# Fitting a nanobody loop to a BON domain-containing protein

How does a binder cover a greasy surface that has positive charges along its edge? That is the problem posed by our target, a BON domain-containing protein from Pseudomonadota, where nonpolar side chains from a helix and neighbouring strands lie beside lysine and arginine.

The target sequence, possibly one domain of the protein: MIKPFQDDESATSIGDLSVENSTSAVVISGSLEVTRDKAGLKRARALKQFADAVVEQLEADGDLPDKVATAKAPVEEVDNPFR

The starting nanobody: QVQLQESGGGLVQAGGSLRLSCAASGGSSSPSIMAWFRQAPGKAREFAAGILVSNGFTDYEDSVKGRFTISRDNAKNTMYLQMNSLKPEDTAVYYCAADTVDMFLVLISPEDYDYWGKGTQVTVSS

Structure prediction before any mutation:
Amino acid sequence: MIKPFQDDESATSIGDLSVENSTSAVVISGSLEVTRDKAGLKRARALKQFADAVVEQLEADGDLPDKVATAKAPVEEVDNPFR
Amino acid sequence: QVQLQESGGGLVQAGGSLRLSCAASGGSSSPSIMAWFRQAPGKAREFAAGILVSNGFTDYEDSVKGRFTISRDNAKNTMYLQMNSLKPEDTAVYYCAADTVDMFLVLISPEDYDYWGKGTQVTVSS
Repeated sequence: MIKPFQDDESATSIGDLSVENSTSAVVISGSLEVTRDKAGLKRARALKQFADAVVEQLEADGDLPDKVATAKAPVEEVDNPFR
Repeated sequence: QVQLQESGGGLVQAGGSLRLSCAASGGSSSPSIMAWFRQAPGKAREFAAGILVSNGFTDYEDSVKGRFTISRDNAKNTMYLQMNSLKPEDTAVYYCAADTVDMFLVLISPEDYDYWGKGTQVTVSS
């Protein structure tokens, strides 16, 4: 089972939805069709279980910052002469 | 409907190895996810290892990581569990499970799998 924020290398996918893990962020990208049937319920449960794992890890962090220290600024806001 | 048949169980000394097989047959749909569950005497059926058919991603329960390896032969529609460095606490009935819905390998509950084998006994003596 993928463990959110516990390594920089684990990843998983369902169809066109991918999940990439890192110690500072979890990136979820793509799409997932959840049809109104038993197959969709299974996919929705998988998504819920992963989201619950992310929340659990974030809630367990006693030193959770208000903002990630490496937050990116928009390029047009950076006074970098090489932009 | 998918039919699953396990083989390869038996009695083995601690520190030994076994290789389980699960052949899938029947049904109009191929499995999208396959897994091994195990049930020790007096305990609930618990996830041991799983594999996504589409991309080969694998996942393991923590107590078997580094000792067990799940693999799949897509041409034969057969899943394998190589069990090394076996311990008495690995003694259980091992079940092959499958589902046709492509899902994350975060689904470790038996209720998430529609298809099951009859199980194969693994006994590890001390």

Numbering runs sequentially along each chain and follows no antibody convention. Every structure and outcome here comes from computational prediction, and none has been tested by experiment.

At the start, the binder's CDR3 loop makes most of the contacts. Its F104 lies between the target's strands and helix, while its D99 and D114 form salt bridges with target K42. Each round makes mutations in the running best and is compared with it.

## 1. I33Q + F57L

I33Q in CDR1 and F57L in CDR2 together score above the start, and both carry forward. Position 33 has no steady target contact before or after. F57 grazes target A11 and T12, and leucine grazes only T12. The new contacts appear in CDR3: M103 meets target R43, and the backbones of F104 and I108 hydrogen-bond to target T12 and Q49, respectively. The benefit may therefore be indirect, and we cannot assign it to either mutation.

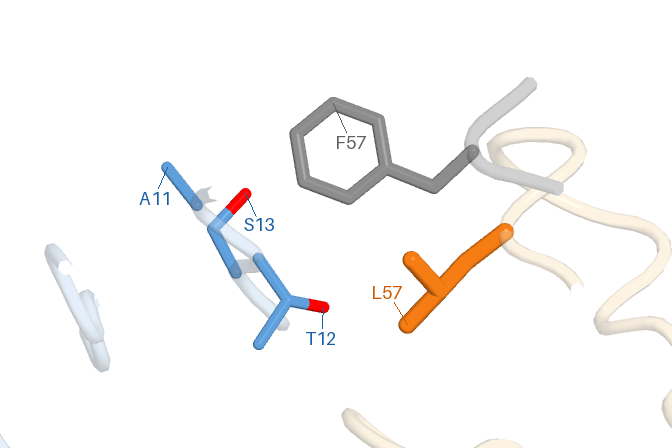
F57L beside target A11, T12 and S13, with the old side chain gray, the new one orange and target residues blue. The close-ups each come from a single predicted structure, whose polar contacts are dashed; the discussion ignores those that don't recur across predictions.

## 2. M103L + I108F

M103L + I108F, both in CDR3, is predicted to strengthen binding and becomes the running best. Leucine lies against target K42 and R43 as methionine does, and phenylalanine keeps the packing and backbone hydrogen bond to target Q49. Binder L107 also gains contact with Q49, so the pair may seat the loop more snugly along the helix.

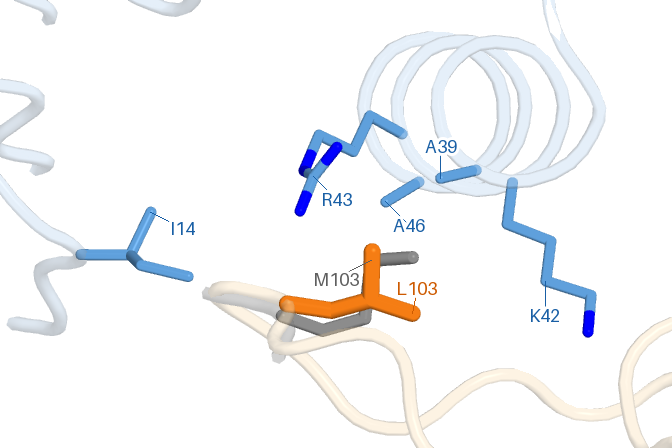
M103L among target I14, A39, K42, R43 and A46.

## 3. N55D + D114S

N55D in CDR2 with D114S in CDR3 gives a predicted loss, and neither is kept. Position 55 loses its light contact with target T12 and S13, while position 114 trades a salt bridge to target K42 for a hydrogen bond. Giving up that charge pair is a plausible cost, though either mutation could contribute.

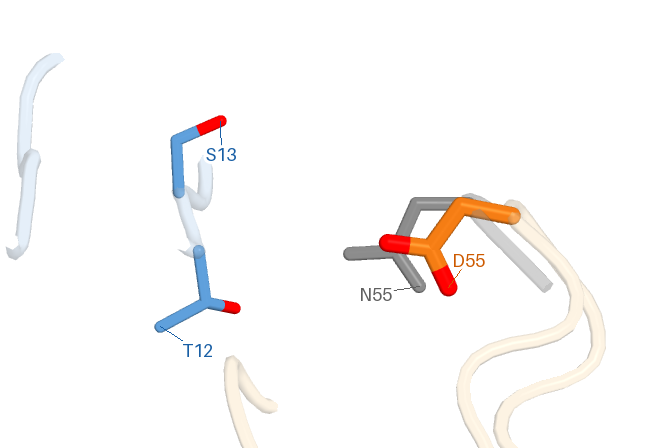
N55D near target T12 and S13.

## 4. V101D + L107K

V101D + L107K, both in CDR3, scores far below the running best. Binder V101 rests against target A39, K42 and R43, and aspartate replaces that packing with a salt bridge to K42. Binder L107 covers target A46 and Q49, whereas lysine brings a positive charge close to K42. Even with another new salt bridge, from binder D102 to target R43, added charge pairs apparently cannot offset lost packing and repulsion.

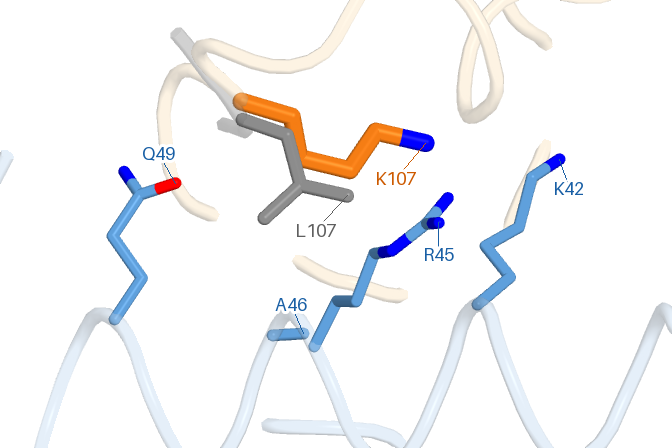
L107K beside target K42, R45, A46 and Q49.

## 5. V106S

V106S, in CDR3, is predicted to weaken binding sharply. Valine hydrogen-bonds to target Q49 through its backbone, and with serine the nanobody has no reliable placement. Serine has the same backbone, so that contact does not explain the result. Perhaps valine helps hold the loop's shape.

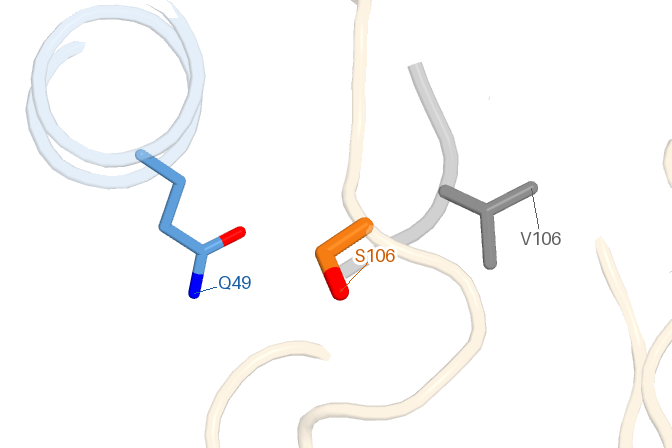
V106S next to target Q49.

## 6. D102G + L103F

D102G + L103F brings a large predicted loss. In the running best, these CDR3 neighbours span the site, D102 against target I14 and L103 against target K42 and R43. The mutant cannot be docked with confidence. Glycine may loosen the loop, or the aromatic ring may crowd the helix.

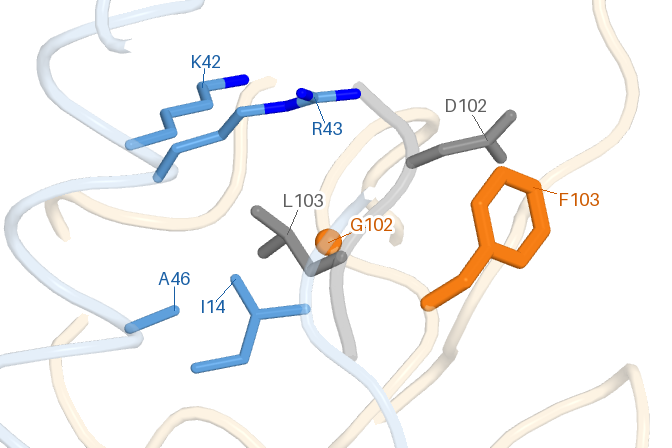
L103F and D102G with target I14, K42, R43 and A46.

## 7. F104R + D112N

With F104R + D112N in CDR3, the design scores far below the running best. F104 nestles among target T12, I14, L17, V19, A46, L47 and F50. Arginine lies against target S13 instead, and the binder shifts. Meanwhile, position 112 still touches target R45 but loses its salt bridge. A mostly nonpolar pocket is probably a poor home for a charge, although both mutations may matter.

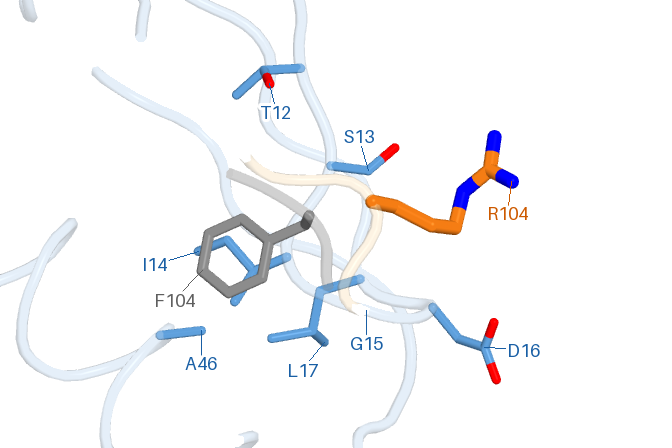
F104R with target T12 through L17 and A46.

## 8. D99N + F104A

D99N + F104A is predicted to weaken binding greatly. Asparagine removes the charge that pairs binder D99 with target K42, and alanine removes the ring that fills the pocket. No trustworthy arrangement of the complex remains, so we cannot read new contacts or divide the blame.

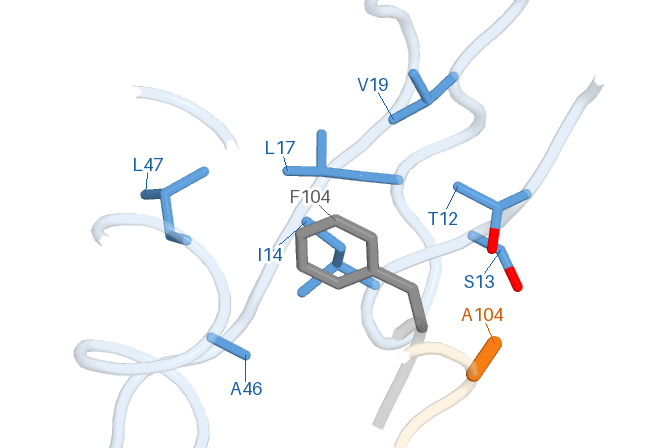
F104A among target residues including I14, L17, V19, A46 and L47.

## 9. L107N

L107N alone scores below the running best. Leucine covers target A46 and Q49, while asparagine only brushes Q49. A polar amide seems a poorer partner for alanine's methyl group, and a new contact between binder D112 and target K42 does not make up the difference.

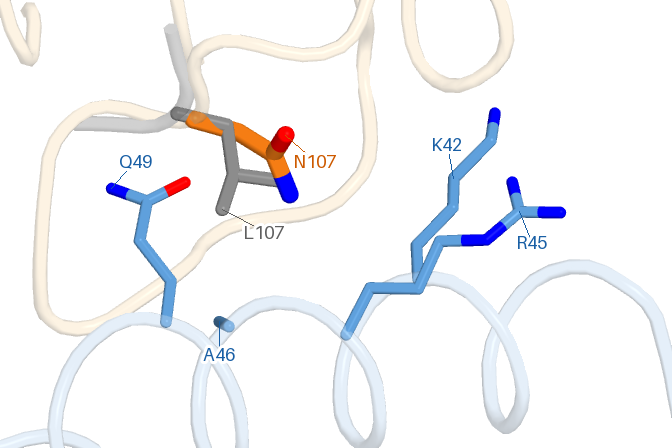
L107N facing target K42, R45, A46 and Q49.

## 10. F108I + D112I

F108I + D112I produces a large predicted loss. Back as isoleucine, position 108 keeps its backbone hydrogen bond to target Q49 but loses the packing. Position 112 exchanges its salt bridge with target R45 for nonpolar contact with K42 and R45. The backbone bond between binder T58 and target M1 also disappears, suggesting that the disturbance spreads beyond CDR3.

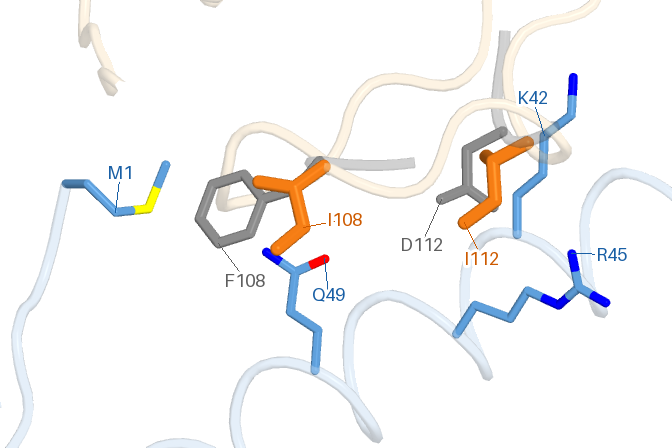
D112I and F108I with target M1, K42, R45 and Q49.

## 11. V101L

V101L is predicted to weaken binding. Leucine reaches the same target residues as valine, A39, K42 and R43, but binder L107 loses its contact with target Q49. One extra carbon may be enough to nudge the loop, which would mean that shape matters here as well as greasiness.

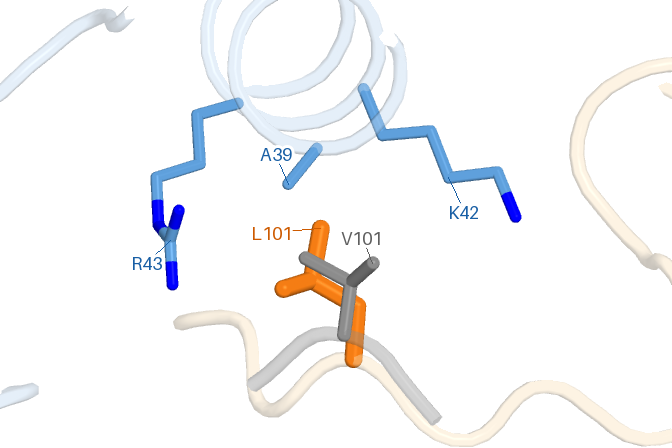
V101L beside target A39, K42 and R43.

## 12. L105I

L105I, in CDR3, gives a predicted gain and joins the running best. Leucine touches target A46 and F50, and isoleucine keeps both and adds Q49. The two are isomers, so moving the branch closer to the backbone appears to improve the fit against this helix without adding bulk.

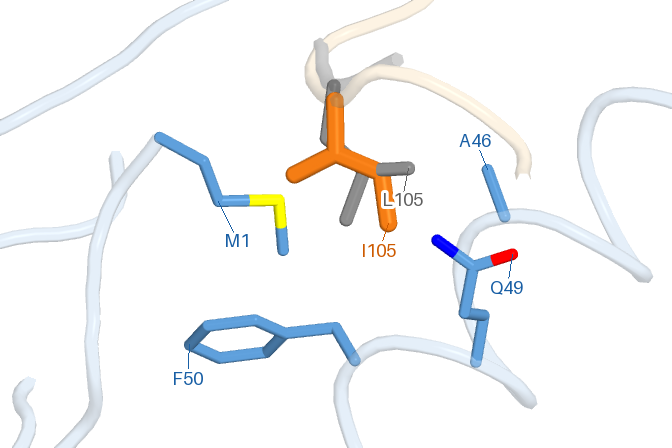
L105I with target M1, A46, Q49 and F50.

## 13. V101I + D112H

V101I + D112H scores far below the new running best. Isoleucine holds target A39 and K42 but lets go of R43. Histidine touches target R45 without aspartate's salt bridge, and binder E111 loses its own bridge to R45. The hydrogen bond from binder N55 to target T12 goes too. Poorer fit and weaker charge pairing probably combine.

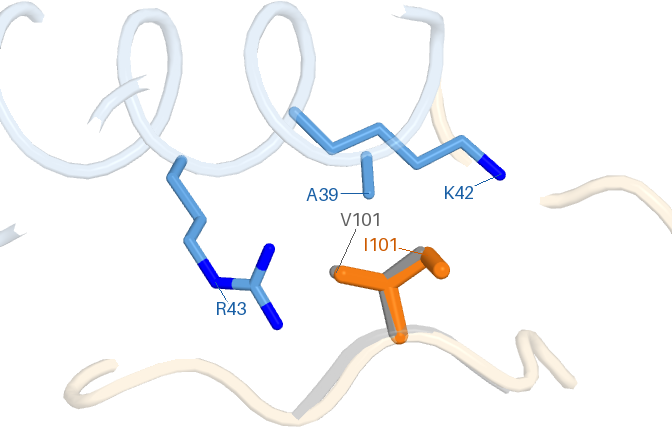
V101I near target A39, K42 and R43.

## 14. T58N + L107F

T58N in CDR2 with L107F in CDR3 leads to a large predicted loss. Position 58 keeps its backbone bond to target M1. At 107, the ring stays on target A46 but leaves Q49 for K42 and R45, and binder E111 loses its packing and salt bridge with R45. The ring may intrude on that charged edge, though it is not tested alone.

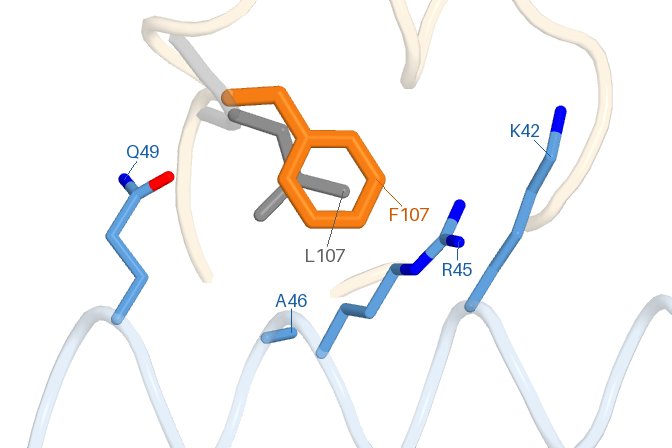
L107F alongside target K42, R45, A46 and Q49.

## 15. T58L + I105S

T58L + I105S is predicted to weaken binding. Position 58 goes from a backbone hydrogen bond with target M1 to a glancing touch. Serine at 105 only skims target M1 and Q49, where isoleucine covers A46, Q49 and F50, and binder L107 slips off Q49. Either loosened contact could account for the result.

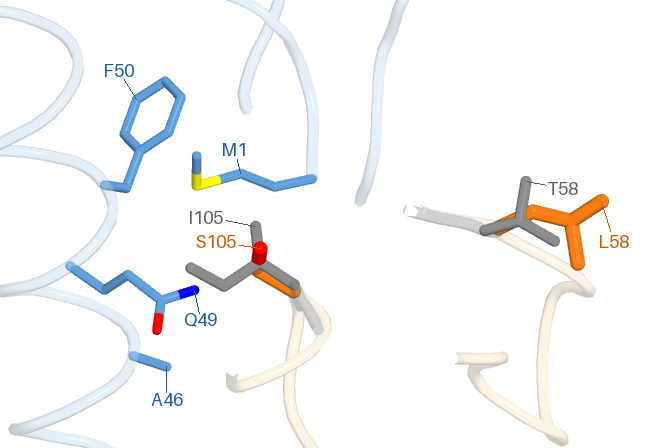
I105S and T58L with target M1, A46, Q49 and F50.

## 16. L103I + F108Y

L103I + F108Y scores far below the running best. Position 103 moves from target K42 and R43 to R43 and A46, while tyrosine keeps phenylalanine's contacts with target Q49. Branching near the backbone may suit 103 poorly, but these modest contact changes do not explain so large a drop.

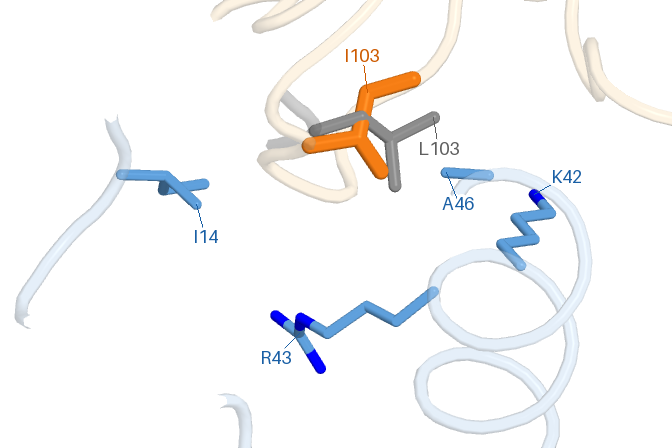
L103I among target I14, K42, R43 and A46.

## 17. L107G

L107G results in a predicted loss. Without a side chain, this position leaves target A46 and only grazes Q49. Binder L103 picks up A46, but binder D112 loses its salt bridge to target R45. As with asparagine, leucine's cover over the helix seems to be missed.

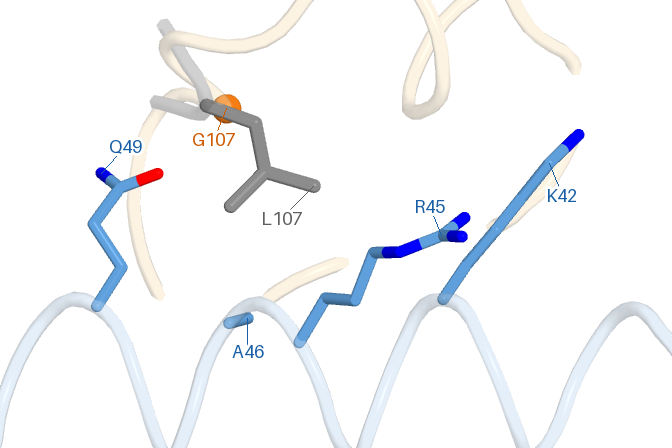
L107G opposite target K42, R45, A46 and Q49.

## 18. T100D + D102G

T100D + D102G, in CDR3, is predicted to weaken binding severely. Beforehand, T100 has no steady target contact and D102 leans on target I14. Afterwards, the nanobody's placement is uncertain. Both rounds containing D102G end this way, which casts suspicion on glycine's flexibility without isolating it.

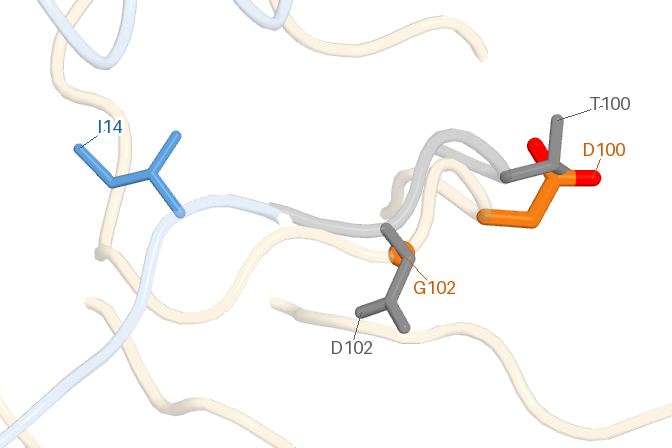
D102G and T100D near target I14.

## 19. I105A

I105A brings a large predicted loss. Isoleucine's packing against target A46, Q49 and F50 shrinks to a faint touch on A46, and binder L107 loses Q49. This position appears to need nonpolar bulk, although the contacts do not explain why alanine costs more than the pair containing serine.

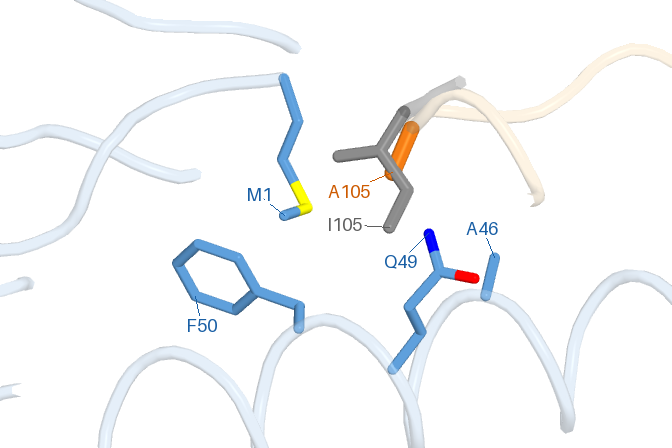
I105A beside target M1, A46, Q49 and F50.

## What this target wants

The overall best design comes from round 12 and carries I33Q + F57L + M103L + L105I + I108F. It scores far above the start, and its interface is predicted with moderate confidence.

Its sequence: QVQLQESGGGLVQAGGSLRLSCAASGGSSSPSQMAWFRQAPGKAREFAAGILVSNGLTDYEDSVKGRFTISRDNAKNTMYLQMNSLKPEDTAVYYCAADTVDLFIVLFSPEDYDYWGKGTQVTVSS

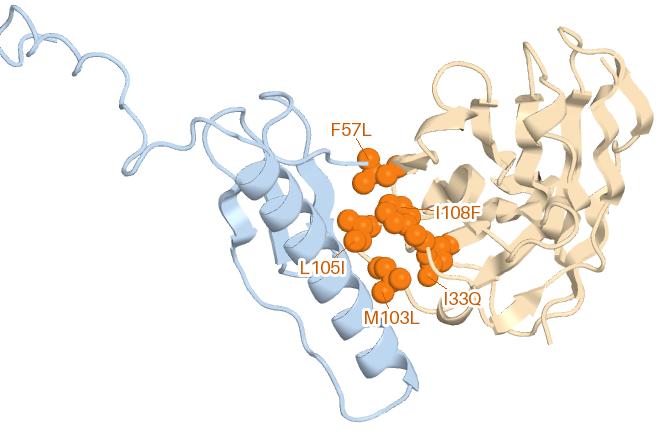
The final complex, with the target pale blue, the binder pale orange and side chains that differ from the start as orange spheres.

The predictions favor a CDR3 with a closely fitted nonpolar centre. Binder F104 fills the pocket between strands and helix, while V101, L103, I105 and L107 line the helix. Single mutations give the clearest preferences: valine over leucine at 101, isoleucine over leucine or alanine at 105, valine over serine at 106, and leucine over asparagine or glycine at 107. Support for L103, F104 and F108 comes from paired mutations.

Around that centre, the favored design sets acids against the target's bases, with binder D99 and D114 at target K42, and binder E111 and D112 at target R45. It also keeps backbone hydrogen bonds from binder T58 to target M1, from F104 to target T12, and from V106 and F108 to target Q49.

The predictions argue against putting charged or small polar side chains at the nonpolar positions, neutralizing the surrounding acids, or placing glycine at 102, although much of that evidence comes from pairs. Extra bulk is no safe bet either: along this helix, the modelled binding depends on the size and branching of each side chain.